# Mutating a minibinder against the acetylase RimI

The starting design was a helical minibinder of 84 residues, set against the ribosomal protein S18 acetylase RimI from Bacillaceae. All structures and effects described here came from comparing computer predictions, and none was measured.

Target sequence: MNKEENKQILSLDIQPLHEAVEDEARNLILAGFLERFGFIDHSLNPDLKDMMGAYNKEGNGFFVALAEGELVATGAVTKEGHRVGRIERMSVKGTYRRKGIGQRMLAKLEEAARSSKYERLVLETNNSWESAIQLYTSNGYHLVSDDGQRYHFEKTLEV

Starting design: VVGGVPLSIRQREALEELRRRFRRARESPEARAEFIAYMKENSSPEFLKMLLEAIDRGASFEEFVEALVRFYRERGRYLADLMQ

This is the structural model for those sequences.
């Protein structure tokens, strides 16, 4: 009987955005737009022109995941309202998908959200983006509305 | 909420920046030229065409955004997805 060896756990370093990786983080997000839509609209995404400045506010945190020095994912938590954070800018490099990186980024964002004293996290995603939907539902997010095109999810954070 | 689409604080701030540029573009020929140059570098040709048509008609920014939402929806796109 052949026994399958345990798969190695991908070594990730998830850290706050800093100037040395800002261009890589921007390019990963922009590559996602090209992949999904075949074009980019920069005028609708002005935060990407100066991400260090845009995410340098109290209650906001932008994180990058590095695998062997290569940037492979992004994610942010931002202040949405009183004790409410929003998950934004979630992206995983195409060649690194389906390796649990999205879930590990989400765990980091939830840790940052608790540190900012958020009691609830909200997010939205296109209702046909099955991998994103699976990520959030598998991590305790529940659907709170469906406008026919986008799902709105929430999770209450335990104190 | 803009054009019937709920938006995050970040997304609303992005549209507010565009509103300011839209308003300024109506103040002088020089401001209009700057706006066109900016939009050519930062948006699609279709978006720029719609924007210029709205300015030429004297439409409000709100009317422009409603038209933009309809434009993308008719093509299977959603404004919020392009800002995600």

The binder's first helix lay against the target's Pro46, Asp47 and Glu88, while its second met His42 and Ser43. Its last helix and C-terminus reached the target's Phe37, Phe39, Leu44, Trp129 and Arg150. Each variant was compared with the parent sequence, meaning the best design up to that point.

## I9V + L79M

The binder's Ile9 packed against the target's Glu80, and Leu79 against the target's Leu44. With both mutated, predicted affinity fell sharply, and no reliable binding mode emerged. Either the shorter valine or the more flexible methionine could have been responsible.

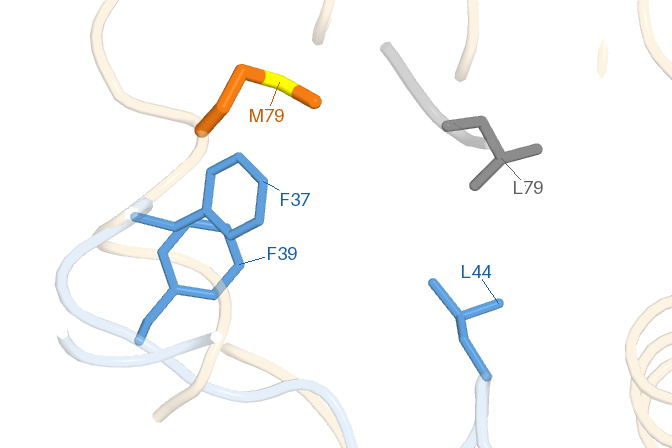
L79M overlaid on the parent's pose near target Phe37, Phe39 and Leu44, with the old side chain gray, the new one orange and target residues blue. Here and below, any dashes link polar atoms that lie close in one sampled model; the description keeps to bonds found in a majority of the models.

## A80L

Ala80, in the binder's last helix, rested against the target's Arg150. The modelled interaction got stronger, and A80L entered the parent sequence.

Leucine kept that contact, probably covering more of arginine's aliphatic stem. Elsewhere, binder Val5 reached target Asp147, and binder Gln11 and the Met83 backbone formed hydrogen bonds to target Glu124 and Arg89, respectively. Leu79 lost its hold on target Leu44.

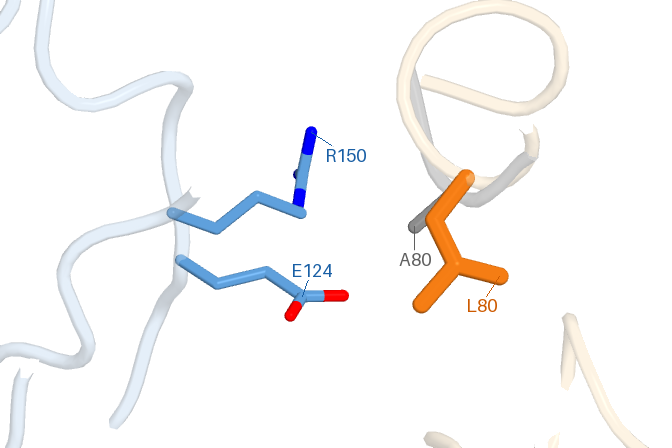
A80L with target Glu124 and Arg150.

## Q11S

The binder's Gln11 now hydrogen-bonded to the target's Glu124. Serine had a strongly negative predicted effect, leaving the placement uncertain. It may be too short to reach the carboxylate, and it also favors helices less than glutamine does.

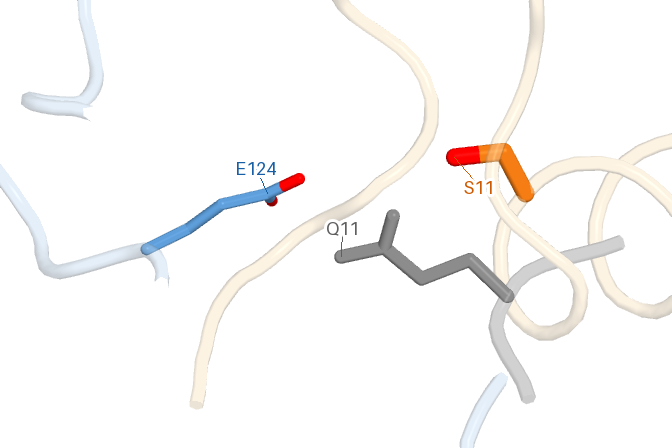
Q11S with target Glu124.

## L15R + L82I

Binder Leu15 only grazed the target's Leu44. Leu82 packed against target Phe37, Phe39 and Leu44, and its backbone bonded to Asn45. Predicted affinity dropped steeply, with no dependable pose. A charge near a hydrophobic patch or a β-branched residue in the helix might each explain this.

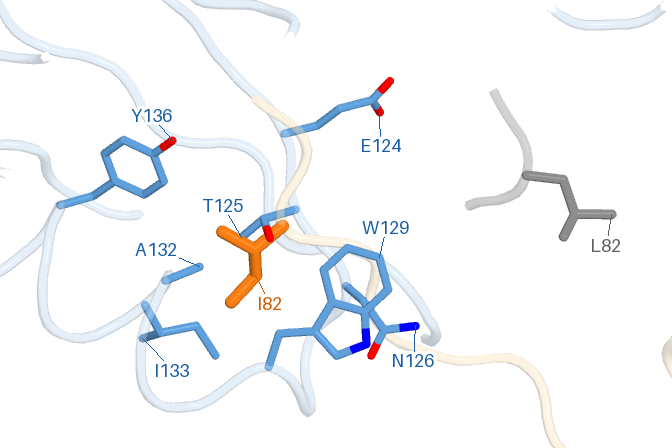
L82I overlaid on the parent's pose, with target Glu124, Thr125, Asn126, Trp129, Ala132, Ile133 and Tyr136.

## D81S

The binder's Asp81 formed a salt bridge with target Arg150, hydrogen-bonded to Asn126 and lay against Phe37 and Trp129. The modelled interaction became much weaker, and the binder could not be placed with confidence. Serine cannot supply the negative charge, which suggests that the carboxylate was an anchor.

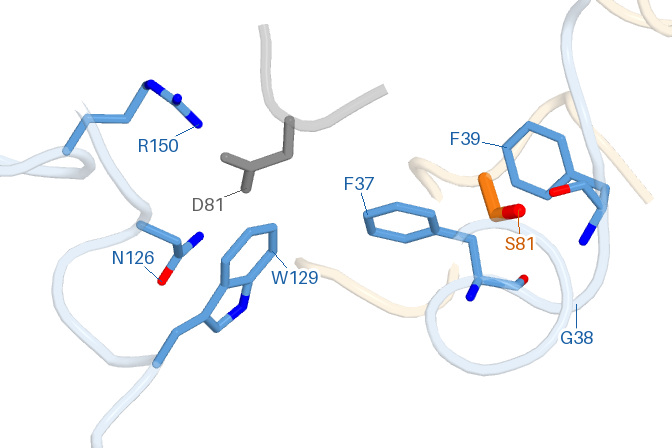
D81S overlaid on the parent's pose, with target Phe37, Gly38, Phe39, Asn126, Trp129 and Arg150.

## L80G + Q84M

Binder Leu80 leaned on the target's Arg150. The terminal Gln84 touched target Trp129 and hydrogen-bonded to Arg150, to the Glu124 backbone and, through its own backbone, to Arg89. The predicted effect was strongly negative, and no convincing complex formed. Glycine removes packing and loosens helices, while methionine lacks the amide, but their effects could not be separated.

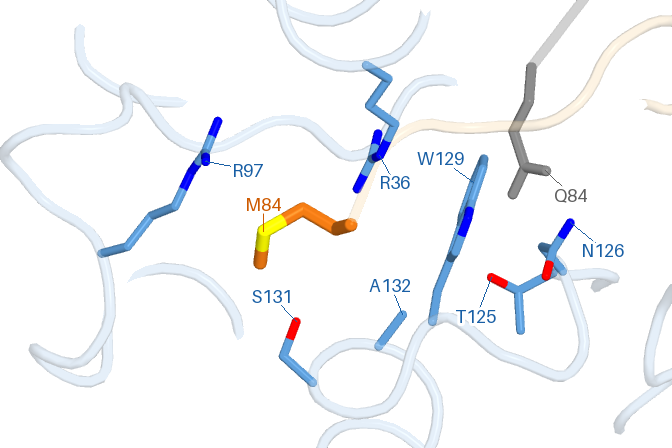
Q84M overlaid on the parent's pose, with target Arg36, Arg97, Thr125, Asn126, Trp129, Ser131 and Ala132.

## Q84N

This mutation shortened the binder's Gln84, which contacted target Arg89, Glu124, Trp129 and Arg150, while preserving its amide. Predicted affinity was essentially unchanged, and the parent sequence stayed. Asparagine retained only the backbone bond to Arg89, so glutamine's side-chain contacts appeared dispensable.

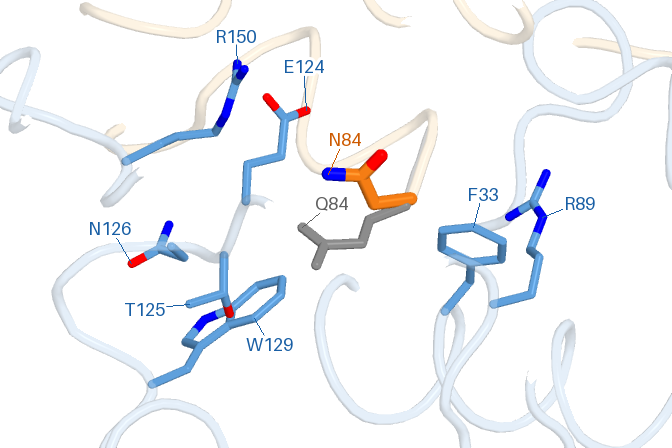
Q84N with target Phe33, Arg89, Glu124, Thr125, Asn126, Trp129 and Arg150.

## M83L

The binder's Met83 packed against target Leu44, with its backbone bonded to Arg89. Leucine made the modelled interaction far weaker and left the pose unresolved. Both residues are hydrophobic, so the site may need methionine's slender, unbranched shape.

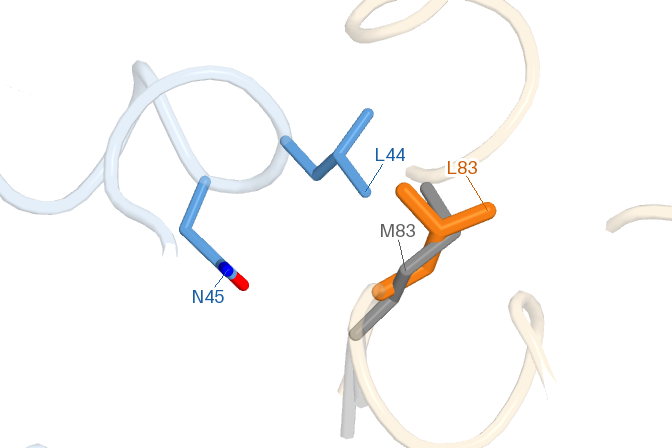
M83L with target Leu44 and Asn45.

## L80V + L82F

Binder Leu80 covered the target's Arg150, and Leu82 sat among target Phe37, Phe39 and Leu44. Predicted affinity fell.

Valine still touched Arg150. Phe82 kept the aromatic contacts and the backbone bond to target Asn45, but lost Leu44. Binder Pro6 gained target His152, while Met83 lost its bond to target Arg89. Either mutation may have shifted the last helix.

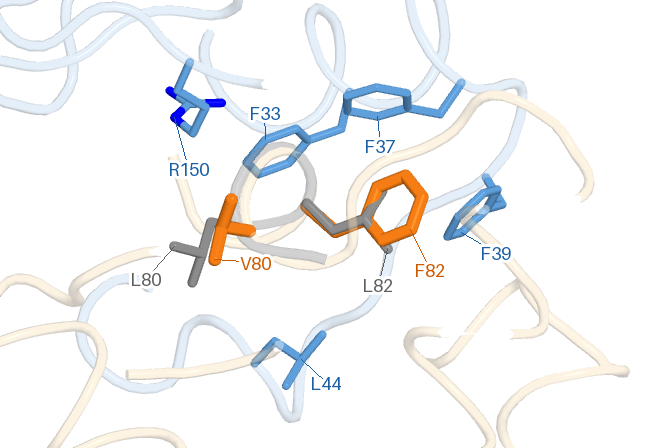
L82F and L80V with target Phe33, Phe37, Phe39, Leu44 and Arg150.

## N42Y

In the binder's second helix, Asn42 packed against target His42 and Ser43, made backbone-to-backbone bonds with both, and hydrogen-bonded to Lys49. The predicted effect of tyrosine was negative.

Of those partners only His42 remained, suggesting that the ring was too bulky for this polar network. Binder Tyr72 gained target Phe39, and Met83 lost its bond to target Arg89.

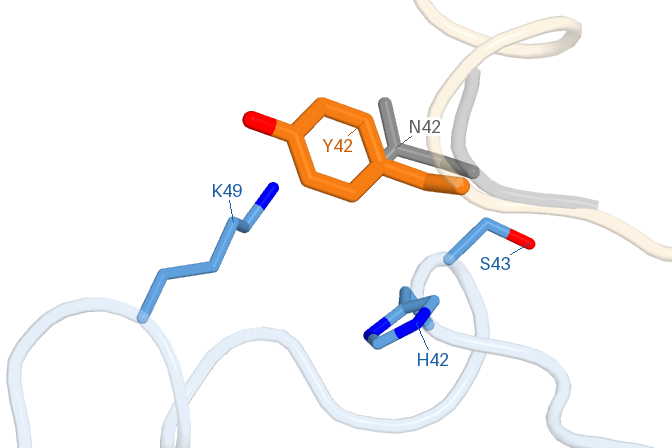
N42Y with target His42, Ser43 and Lys49.

## L18Y + Q84K

Binder Leu18 had only marginal contact with target Leu44, whereas Gln84 lay among target Arg89, Glu124, Trp129 and Arg150. Predicted affinity fell a long way, without a trustworthy pose. Lysine could have been repelled by the arginines, or tyrosine could have crowded the binder's helices.

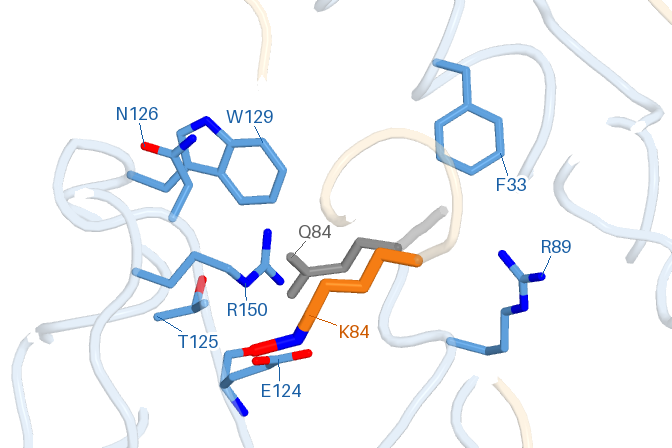
Q84K with target Phe33, Arg89, Glu124, Thr125, Asn126, Trp129 and Arg150.

## A54L

Ala54, in the binder's third helix, had no consistent contact with the target. Predicted affinity rose, and A54L joined A80L in the parent sequence.

Leu54 made no steady contact either. Binder Tyr72 bonded to target Asp41 and Leu79 regained target Leu44, while Arg10 lost packing on target Asp47 and Asn42 parted from target Ser43. These exchanges offered no clear explanation, although leucine may have improved the binder's internal packing.

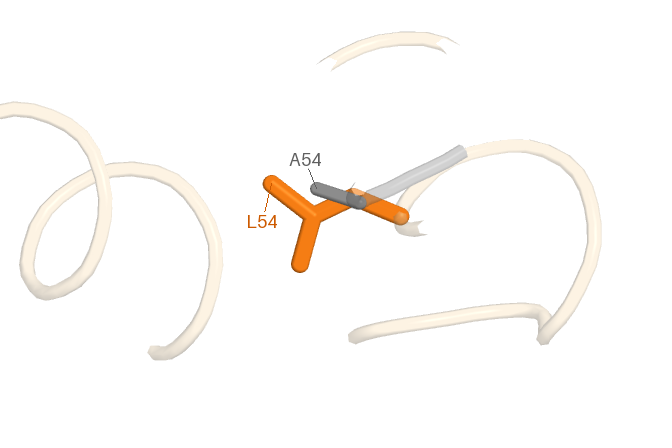
A54L, with no target residue near enough to draw.

## A14Q

The binder's Ala14 sat against the target's Pro46. With glutamine there, the modelled interaction got much weaker.

Gln14 kept Pro46 and added a hydrogen bond to target Asp47, and binder Glu41 gained a salt bridge to target Lys49. However, binder Arg10 lost its packing on target Arg89, and Met83 its bond to that residue. The larger side chain may have wedged the helix out of position, at a cost the new bonds did not repay.

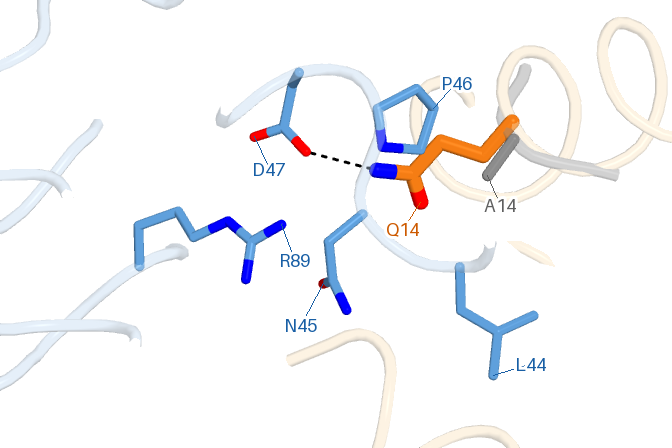
A14Q with target Leu44, Asn45, Pro46, Asp47 and Arg89.

## M39H

Binder Met39 packed against the target's Ser43. Histidine had a negative predicted effect. It made only glancing contact with Ser43, although binder Arg77 and Leu82 gained target Phe37 and Leu44, respectively. The rigid, polar ring probably filled this space less well than methionine.

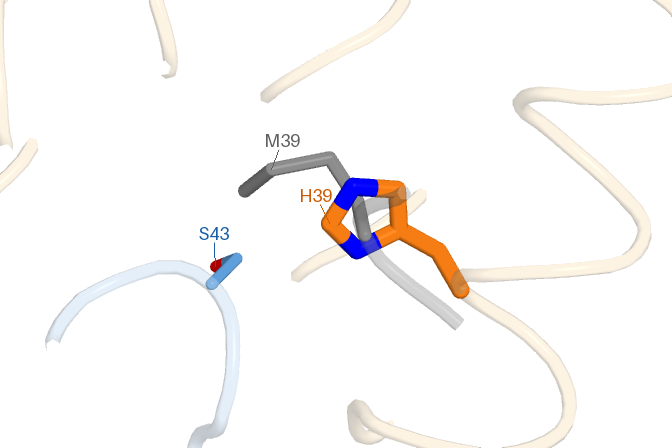
M39H with target Ser43.

## P6R + Y78H

Both positions lay in binder loops, where Pro6 had no stable target contact and Tyr78 packed against target Gln149 and Arg150. Predicted affinity rose substantially, and both mutations were carried forward.

Arg6 just brushed target Glu124 and His152, and His78 kept tyrosine's partners. Binder Arg10 recovered its packing on target Asp47, and Asn42 its contacts with target Ser43. The binder's Val5, Gln11 and Tyr72 lost their links to target Asp147, Glu124 and Asp41, respectively, so the Gln11 bond was evidently not essential here. Charge attraction or a better seating of the loops may have helped, but neither mutation was tested alone.

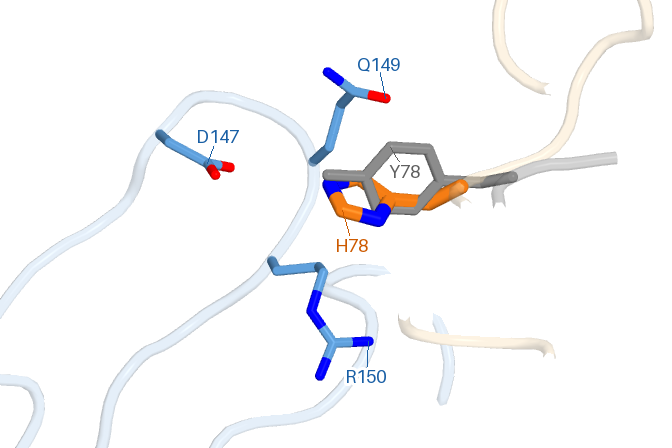
Y78H with target Asp147, Gln149 and Arg150.

## N42Q

The binder's Asn42 again engaged target His42, Ser43 and Lys49. Lengthening it to glutamine sharply weakened the modelled interaction, and no credible pose remained. Together with N42Y, this suggested that asparagine's compact geometry mattered, since keeping an amide was not enough.

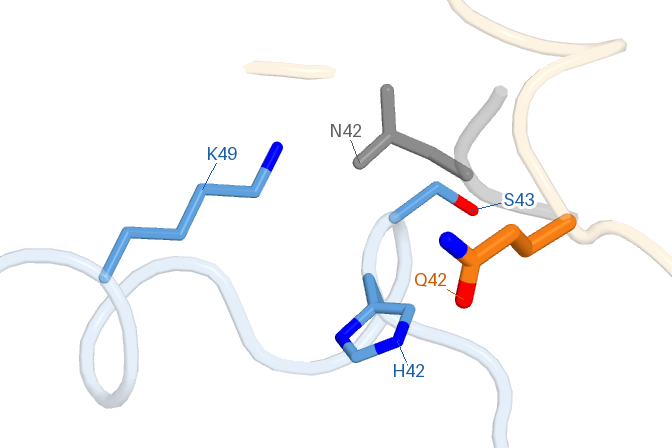
N42Q overlaid on the parent's pose, with target His42, Ser43 and Lys49.

## The resulting design

The best design carried P6R + A54L + Y78H + A80L. Its predicted affinity was far above that of the start, and its interface was modelled with confidence.

Final sequence: VVGGVRLSIRQREALEELRRRFRRARESPEARAEFIAYMKENSSPEFLKMLLELIDRGASFEEFVEALVRFYRERGRHLLDLMQ

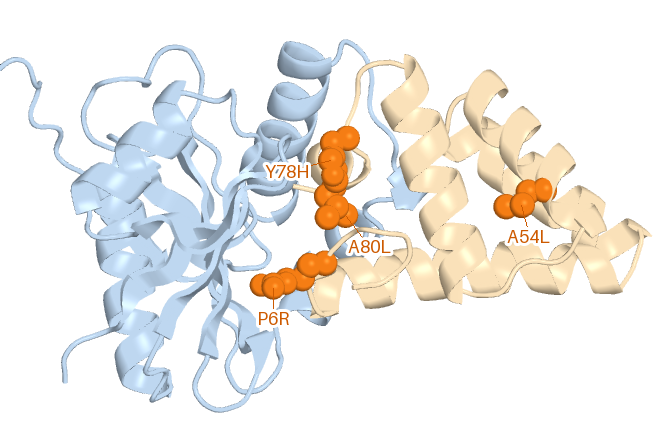
The final complex, with the target pale blue, the binder pale orange and the mutated side chains as orange spheres.

## What the predictions favor against RimI

The predictions favored a binder anchored by its last helix, with acidic Asp81 facing target Arg150 and Asn126, and hydrophobic Leu80 against Arg150. The binder's Leu79, Leu82 and flexible Met83 covered the target's Phe37, Phe39 and Leu44. Position 84 accepted either amide side chain.

Along the target's stretch from His42 to Lys49, the models preferred compact, polar Asn42, pliable Met39 and small Ala14 in the binder. Its Arg10 paired with target Glu88 but was never varied. Leu54, away from the interface, was also favored, as were Arg6 and His78 together.

The predictions argued against removing the charge at binder position 81, enlarging 14 or 42, shortening 11 to serine, and replacing the methionines at 39 and 83 with histidine and leucine, respectively. Glycine at 80, isoleucine or phenylalanine at 82, and lysine or methionine at 84 were suspect too, though each was seen only alongside another mutation.